# Minibinder variants against bacterial dihydropteroate synthase

The starting design is a 66-residue minibinder that lays two strands and a helix against bacterial dihydropteroate synthase, an enzyme of folate synthesis.

Target: MNRVNAMIDEGADIIDVGGVSTRPGHEMVSLEEEMNRVLPVVEAIVGFDVKISVDTFRSEVAEACLKLGVDIINDQWAGLYDHHMFQIVAKYDAEIVLMHNGNGNRDDPVVEEMLTSLLAQAHQAKIAGIPSNKIWLDPGIGFAKTRNEEAEVMARLDELVATDYPVLLATSRKRFTKEMMGYD

Starting design: SSWREAVEIHPDDGRIIIRPFKVLSIPVDDVEDISPEEINEIVREFKREIREERRRERRRRRRRRR

Structure prediction before any mutation:
Amino acid sequence: MNRVNAMIDEGADIIDVGGVSTRPGHEMVSLEEEMNRVLPVVEAIVGFDVKISVDTFRSEVAEACLKLGVDIINDQWAGLYDHHMFQIVAKYDAEIVLMHNGNGNRDDPVVEEMLTSLLAQAHQAKIAGIPSNKIWLDPGIGFAKTRNEEAEVMARLDELVATDYPVLLATSRKRFTKEMMGYD
Amino acid sequence: SSWREAVEIHPDDGRIIIRPFKVLSIPVDDVEDISPEEINEIVREFKREIREERRRERRRRRRRRR
Repeated sequence: MNRVNAMIDEGADIIDVGGVSTRPGHEMVSLEEEMNRVLPVVEAIVGFDVKISVDTFRSEVAEACLKLGVDIINDQWAGLYDHHMFQIVAKYDAEIVLMHNGNGNRDDPVVEEMLTSLLAQAHQAKIAGIPSNKIWLDPGIGFAKTRNEEAEVMARLDELVATDYPVLLATSRKRFTKEMMGYD
Repeated sequence: SSWREAVEIHPDDGRIIIRPFKVLSIPVDDVEDISPEEINEIVREFKREIREERRRERRRRRRRRR
């Protein structure tokens, strides 16, 4: 990864809506409650000329949002929670982000477990009809990982990039280029 | 800033393409406390800030290459 031949190009900016079920110390909201919170926001913003993603792991929420014109489903459980997610995303020819997550307990080292899990889910998304260039892999920095595990994921990010899926990373360009590419 | 940065990374023919982008996150925990008009203003401000940030980034890149 360091000192590789790289080209920097401007990406498309995104409005991301959702996240109701990730609040610490609370019960997961019902499907009806998630709908009541998400849909009014999506309706308010679909008229803007900007890409919209919705953060949900429920296919019913995803479909309602996709009907309104949402571009991307950001699934923090990578289709593991709702097995109908992939066919819904394929039906609307949308993009999906598969994020590595968990409960913080794992039998294998973090990178090996992440690659195994994300590639298995990406394969299922492809079988459901989602083109590989519309499947993004996200290592889930900040989710179910220790600081040492996050450091290992960042140090071995080249292995995720080597899968040939687009990779999404919640970090700044400056931090990425300094720490991963060796530019100071 | 009302937004966060992210990076998409693509392999491309023996090299990589890095595409930085901006994300405005709208949490839905407090949706009953925020009107549609307030949401629209947040989005408009995001778009204004993004245009200004892109302008600053282009100026910095041009200065480094000269």

All structures and outcomes are computed, not measured, with each mutation judged by how a model rates the predicted interface.

The binder's first strand makes backbone hydrogen bonds with target V167 and L169, and its second pairs along the target from N5 to G18. A loop crosses target R37, and the helix covers target I15, V41 and F48. Each variant is compared with its parent, the best design so far.

## E8->Y and V28->W

Together, E8->Y and V28->W bring a large predicted loss. In the parent, strand residue E8 rests against target W136, and loop residue V28 fits among target G18, R37 and V38. Tryptophan may be too bulky there, but the variant cannot be placed reliably, and either mutation could be responsible.

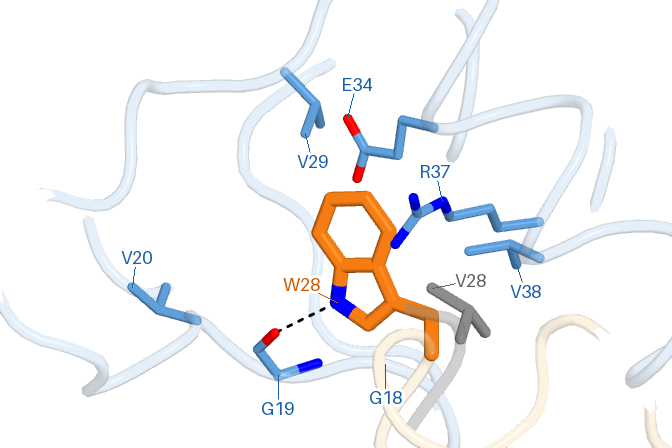
V28->W near target G18, R37 and V38, with the old side chain gray, the new one orange and target residues blue. The close-ups each come from a single predicted structure, whose polar contacts are dashed; the text follows the consensus of the predictions, so the two can differ.

## V23->I

V23->I gives a poorer predicted binder. Both side chains only graze target I14 and D16 from the second strand. Elsewhere, binder H10 leaves target P166 while other contacts form, which does not clearly explain the result.

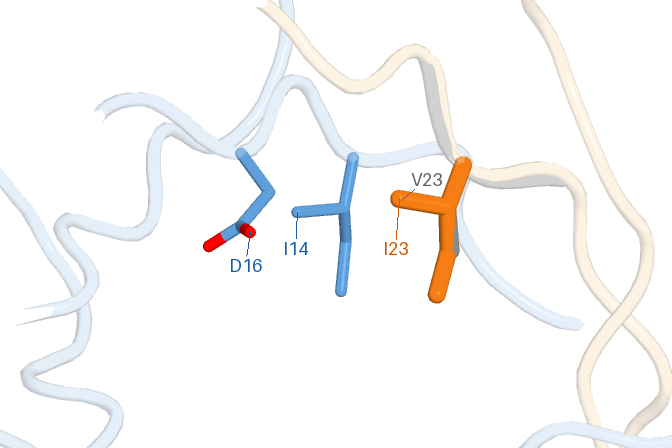
V23->I beside target I14 and D16.

## V7->E and K47->R

With V7->E and K47->R, the modelled interface deteriorates sharply. The parent's V7 pairs with target L169 and leans on T171, whereas helix residue K47 is peripheral. A charge replacing a strand-favoring valine is the likelier cause, though that is an inference, and no dependable pose emerges.

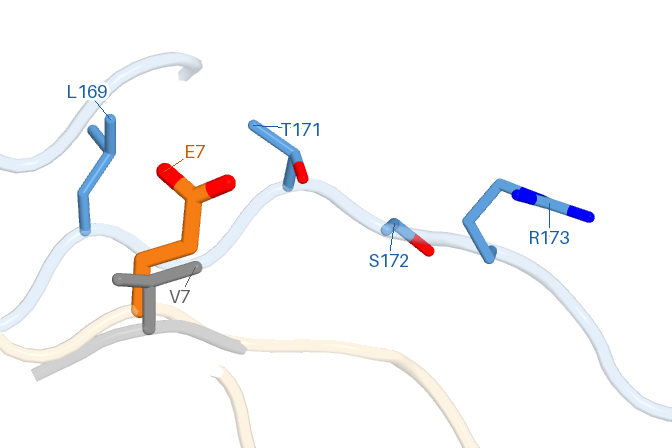
V7->E with target L169, T171, S172 and R173.

## K47->Q

K47->Q is a predicted gain. Lysine skims target F48 and D49, while the neutral glutamine skims only F48. Binder V7 also loses contact with target T171, so the contacts offer no evident reason for the gain. This variant becomes the parent.

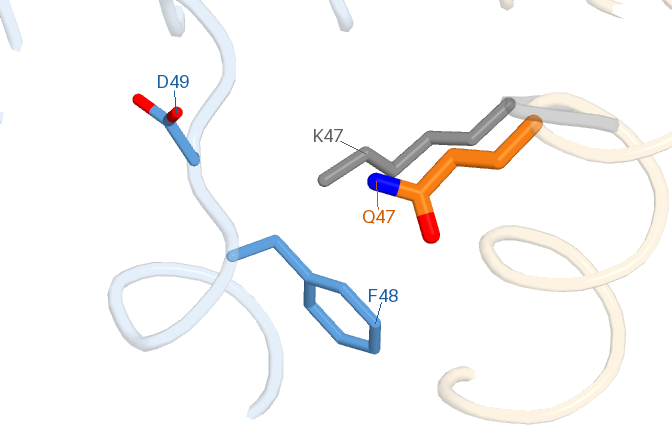
K47->Q beside target F48 and D49.

## I9->L and L24->I

The pair I9->L and L24->I is predicted to be damaging. Leucine at 9 keeps its backbone bond and its contacts with target V161 and F176, but trades side-chain contact with L169 for V167. Isoleucine at 24 retains leucine's strand pairing and contact with target I15. Changed branching may disturb the neighbors, since binder K22 loses its packing against target D13.

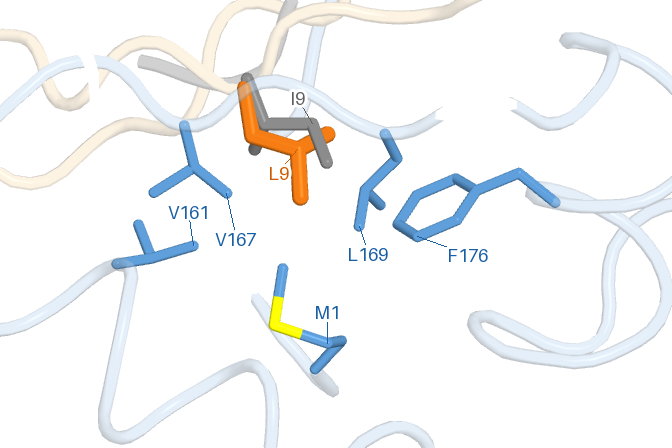
I9->L among target V161, V167, L169 and F176.

## P11->R and D29->E

The modelled interface improves with P11->R and D29->E. Proline at the end of the first strand simply touches target D164, whereas arginine forms a salt bridge with it and reaches V161. Loop position 29 stays marginal, near target R37. The new charge pair plausibly explains the gain, although it is not tested alone. Both mutations carry forward.

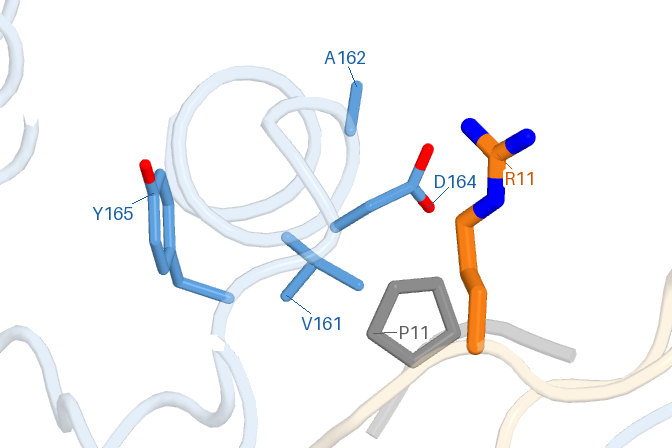
P11->R with target V161 and D164.

## K22->L

K22->L makes binding much less likely, by the model. In the parent, this second-strand lysine forms a salt bridge with target E10 and lies against D13. Leucine keeps the hydrogen bonds to target D13 and I14 but loses both side-chain interactions, suggesting that this acidic patch suits a positive charge.

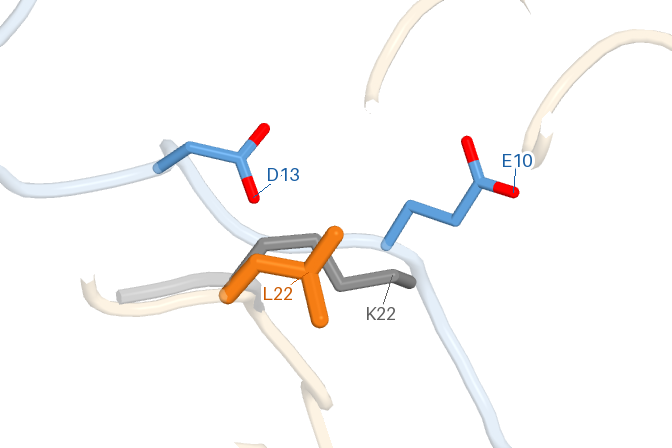
K22->L near target E10 and D13.

## R44->K and F46->P

Combining R44->K and F46->P yields a far poorer predicted binder. In the parent's helix, R44 lies against target F48 and F46 against target I15. The variant has no trustworthy pose. Proline is the stronger suspect, because it removes an aromatic contact and tends to break helices.

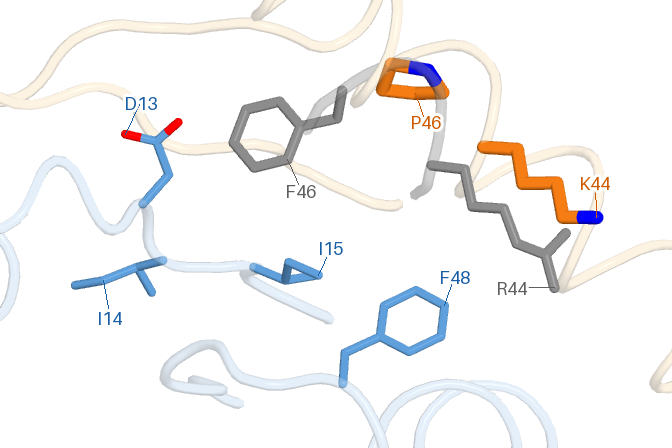
R44->K and F46->P near target I15 and F48.

## R4->N and R19->Y

A large predicted loss follows R4->N and R19->Y. First-strand position 4 has only glancing contacts before and after. On the second strand, R19 forms a salt bridge with target D9, while tyrosine finds no lasting partner. Losing that charge pair probably matters, and neighboring binder P20, F21 and K22 also shed contacts.

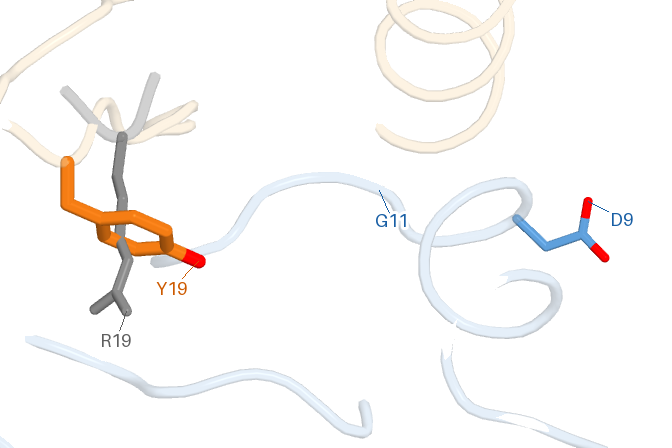
R19->Y beside target D9 and G11.

## F21->Y and E29->P

F21->Y with E29->P is predicted to be very damaging. Second-strand F21 sits among target G11, I14 and L168. Tyrosine keeps I14 but shifts toward A12 and W136, and binder K22 loses its hold on target D13. Position 29 still just brushes target R37. The hydroxyl may suit this nonpolar site badly, or proline may constrain the loop.

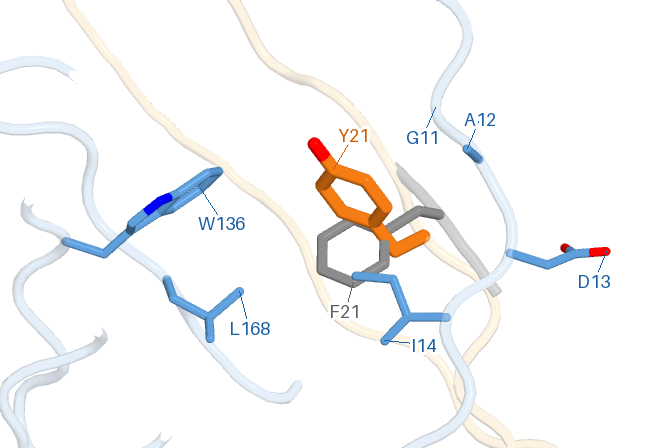
F21->Y among target G11, A12, I14, W136 and L168.

## K22->I

Under K22->I, the modelled interface deteriorates greatly. Isoleucine touches target A12 and adds backbone pairing with D13, yet gives up the salt bridge to E10. As with leucine, a hydrocarbon side chain seems unable to replace lysine beside these acids.

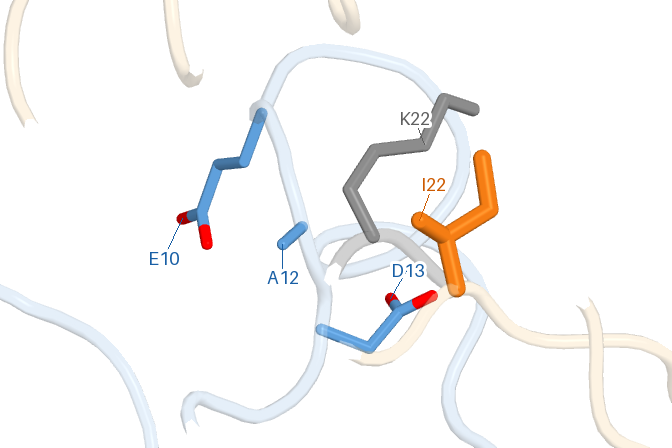
K22->I with target E10, A12 and D13.

## R15->Q

R15->Q is predicted to be tolerated. Arginine, early in the second strand, rests on target M7, while glutamine only grazes N5. That contact appears dispensable, but with no gain the parent stays.

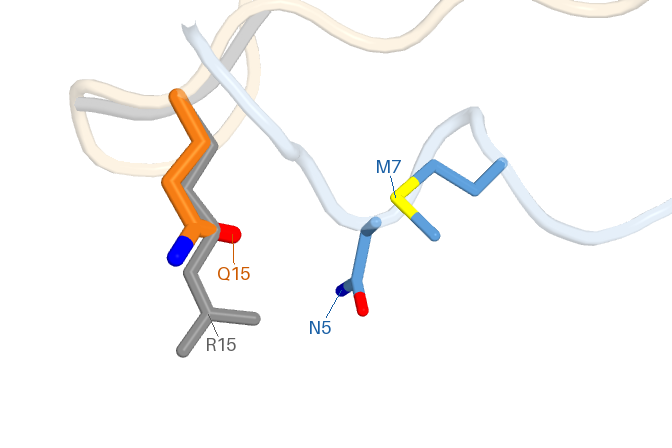
R15->Q near target N5 and M7.

## I17->V

I17->V leaves the prediction essentially unchanged. Both branched side chains meet target M7 from the second strand, so isoleucine's extra carbon seems unnecessary. The parent keeps I17.

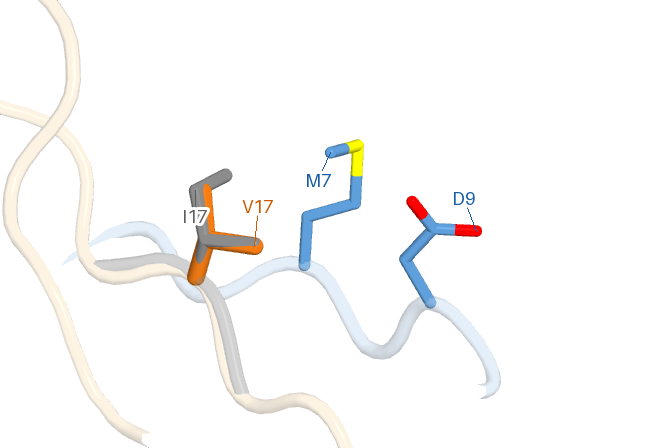
I17->V beside target M7 and D9.

## N40->R and I50->A

Two helix mutations, N40->R and I50->A, make a better predicted binder. Arginine retains asparagine's contact with target F48, and also lies along A44 and hydrogen-bonds to its backbone. Alanine largely withdraws from target D13, which binder F46 now contacts. Arginine's reach may help, as may removing a greasy side chain beside an acid. Both mutations enter the parent.

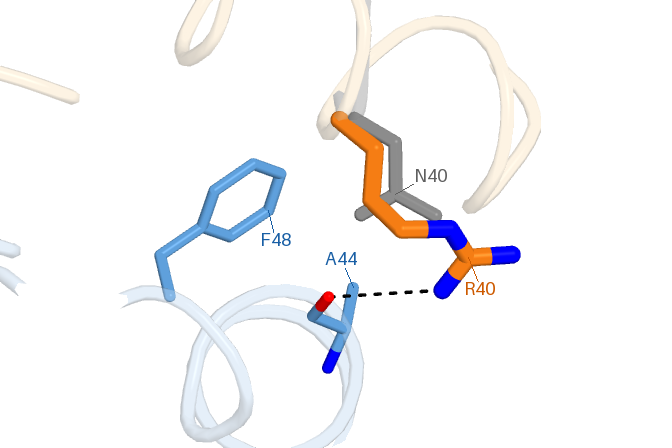
N40->R with target A44 and F48.

## P20->T and L24->I

The variant carrying P20->T and L24->I is less likely to bind, by the model. Threonine, which unlike proline has a backbone NH, adds pairing with target D9 but loses contact with I8. Binder R19 also loses its salt bridge to target D9. Position 24 keeps its contacts, although L24->I has now appeared in two predicted losses and may contribute.

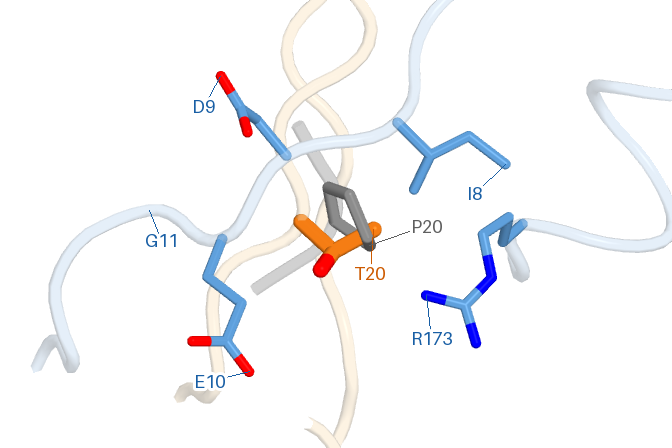
P20->T near target I8, D9, G11 and R173.

## R4->T and I9->L

R4->T and I9->L produce no appreciable predicted change. Threonine drops arginine's faint contacts with target D16 and A170, while leucine keeps target V161 and F176 and adds V167. This hints that the earlier losses involving positions 4 and 9 owe more to R19->Y and L24->I. Neither mutation is kept.

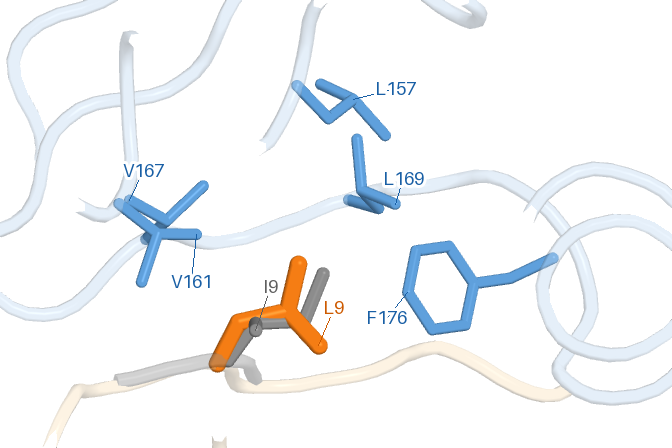
I9->L with target V161, V167 and F176.

## R54->K and R56->E

The modelled interface holds steady with R54->K and R56->E, both in the helix. Lysine loses arginine's salt bridge to target E10 but keeps the one to D13 and bonds to the backbone of G11, perhaps in compensation. Position 56 has no persistent target contact either way. The parent is retained.

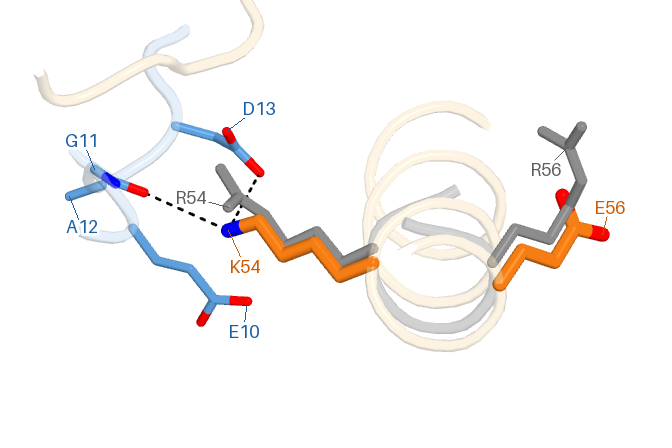
R54->K and R56->E, with target E10, G11 and D13.

## The final design

The best design carries P11->R, D29->E, N40->R, I50->A and K47->Q. It is a far better predicted binder than the start, with a confidently modelled interface.

Final design: SSWREAVEIHRDDGRIIIRPFKVLSIPVEDVEDISPEEIREIVREFQREAREERRRERRRRRRRRR

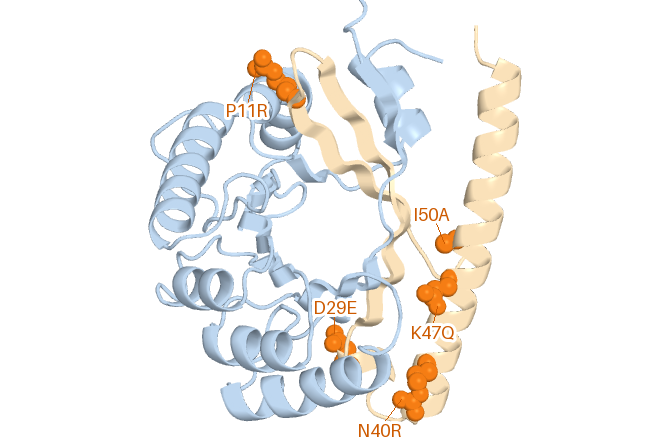
The final complex, with the target pale blue, the binder pale orange and the changed side chains as orange spheres.

## What the predictions favor

The predictions favor two strands paired with the target's backbone and lined with nonpolar side chains. Binder V7 meets target L169, I9 and I18 meet target F176, F21 meets target I14 and L168, and L24 and helix residue F46 cover target I15. Valine serves at binder position 17, and leucine appears acceptable at 9.

Target acids favor positive partners: binder R11 for D164, R19 for D9, and K22 and arginine or lysine at 54 for the E10/D13 patch. The evidence is most direct for K22, although its salt bridge is not seen in every model. Near target F48, the preferred helix has R40 and Q47, with A50 further along.

The clearest thing to avoid is an aliphatic replacement for K22. Glutamate at binder position 7, tyrosine at 19 or 21, threonine at 20, tryptophan at 28 and proline at 46 are suspect, though each is tested only alongside another mutation. Even isoleucine at 23, and probably at 24, is disfavored by the model.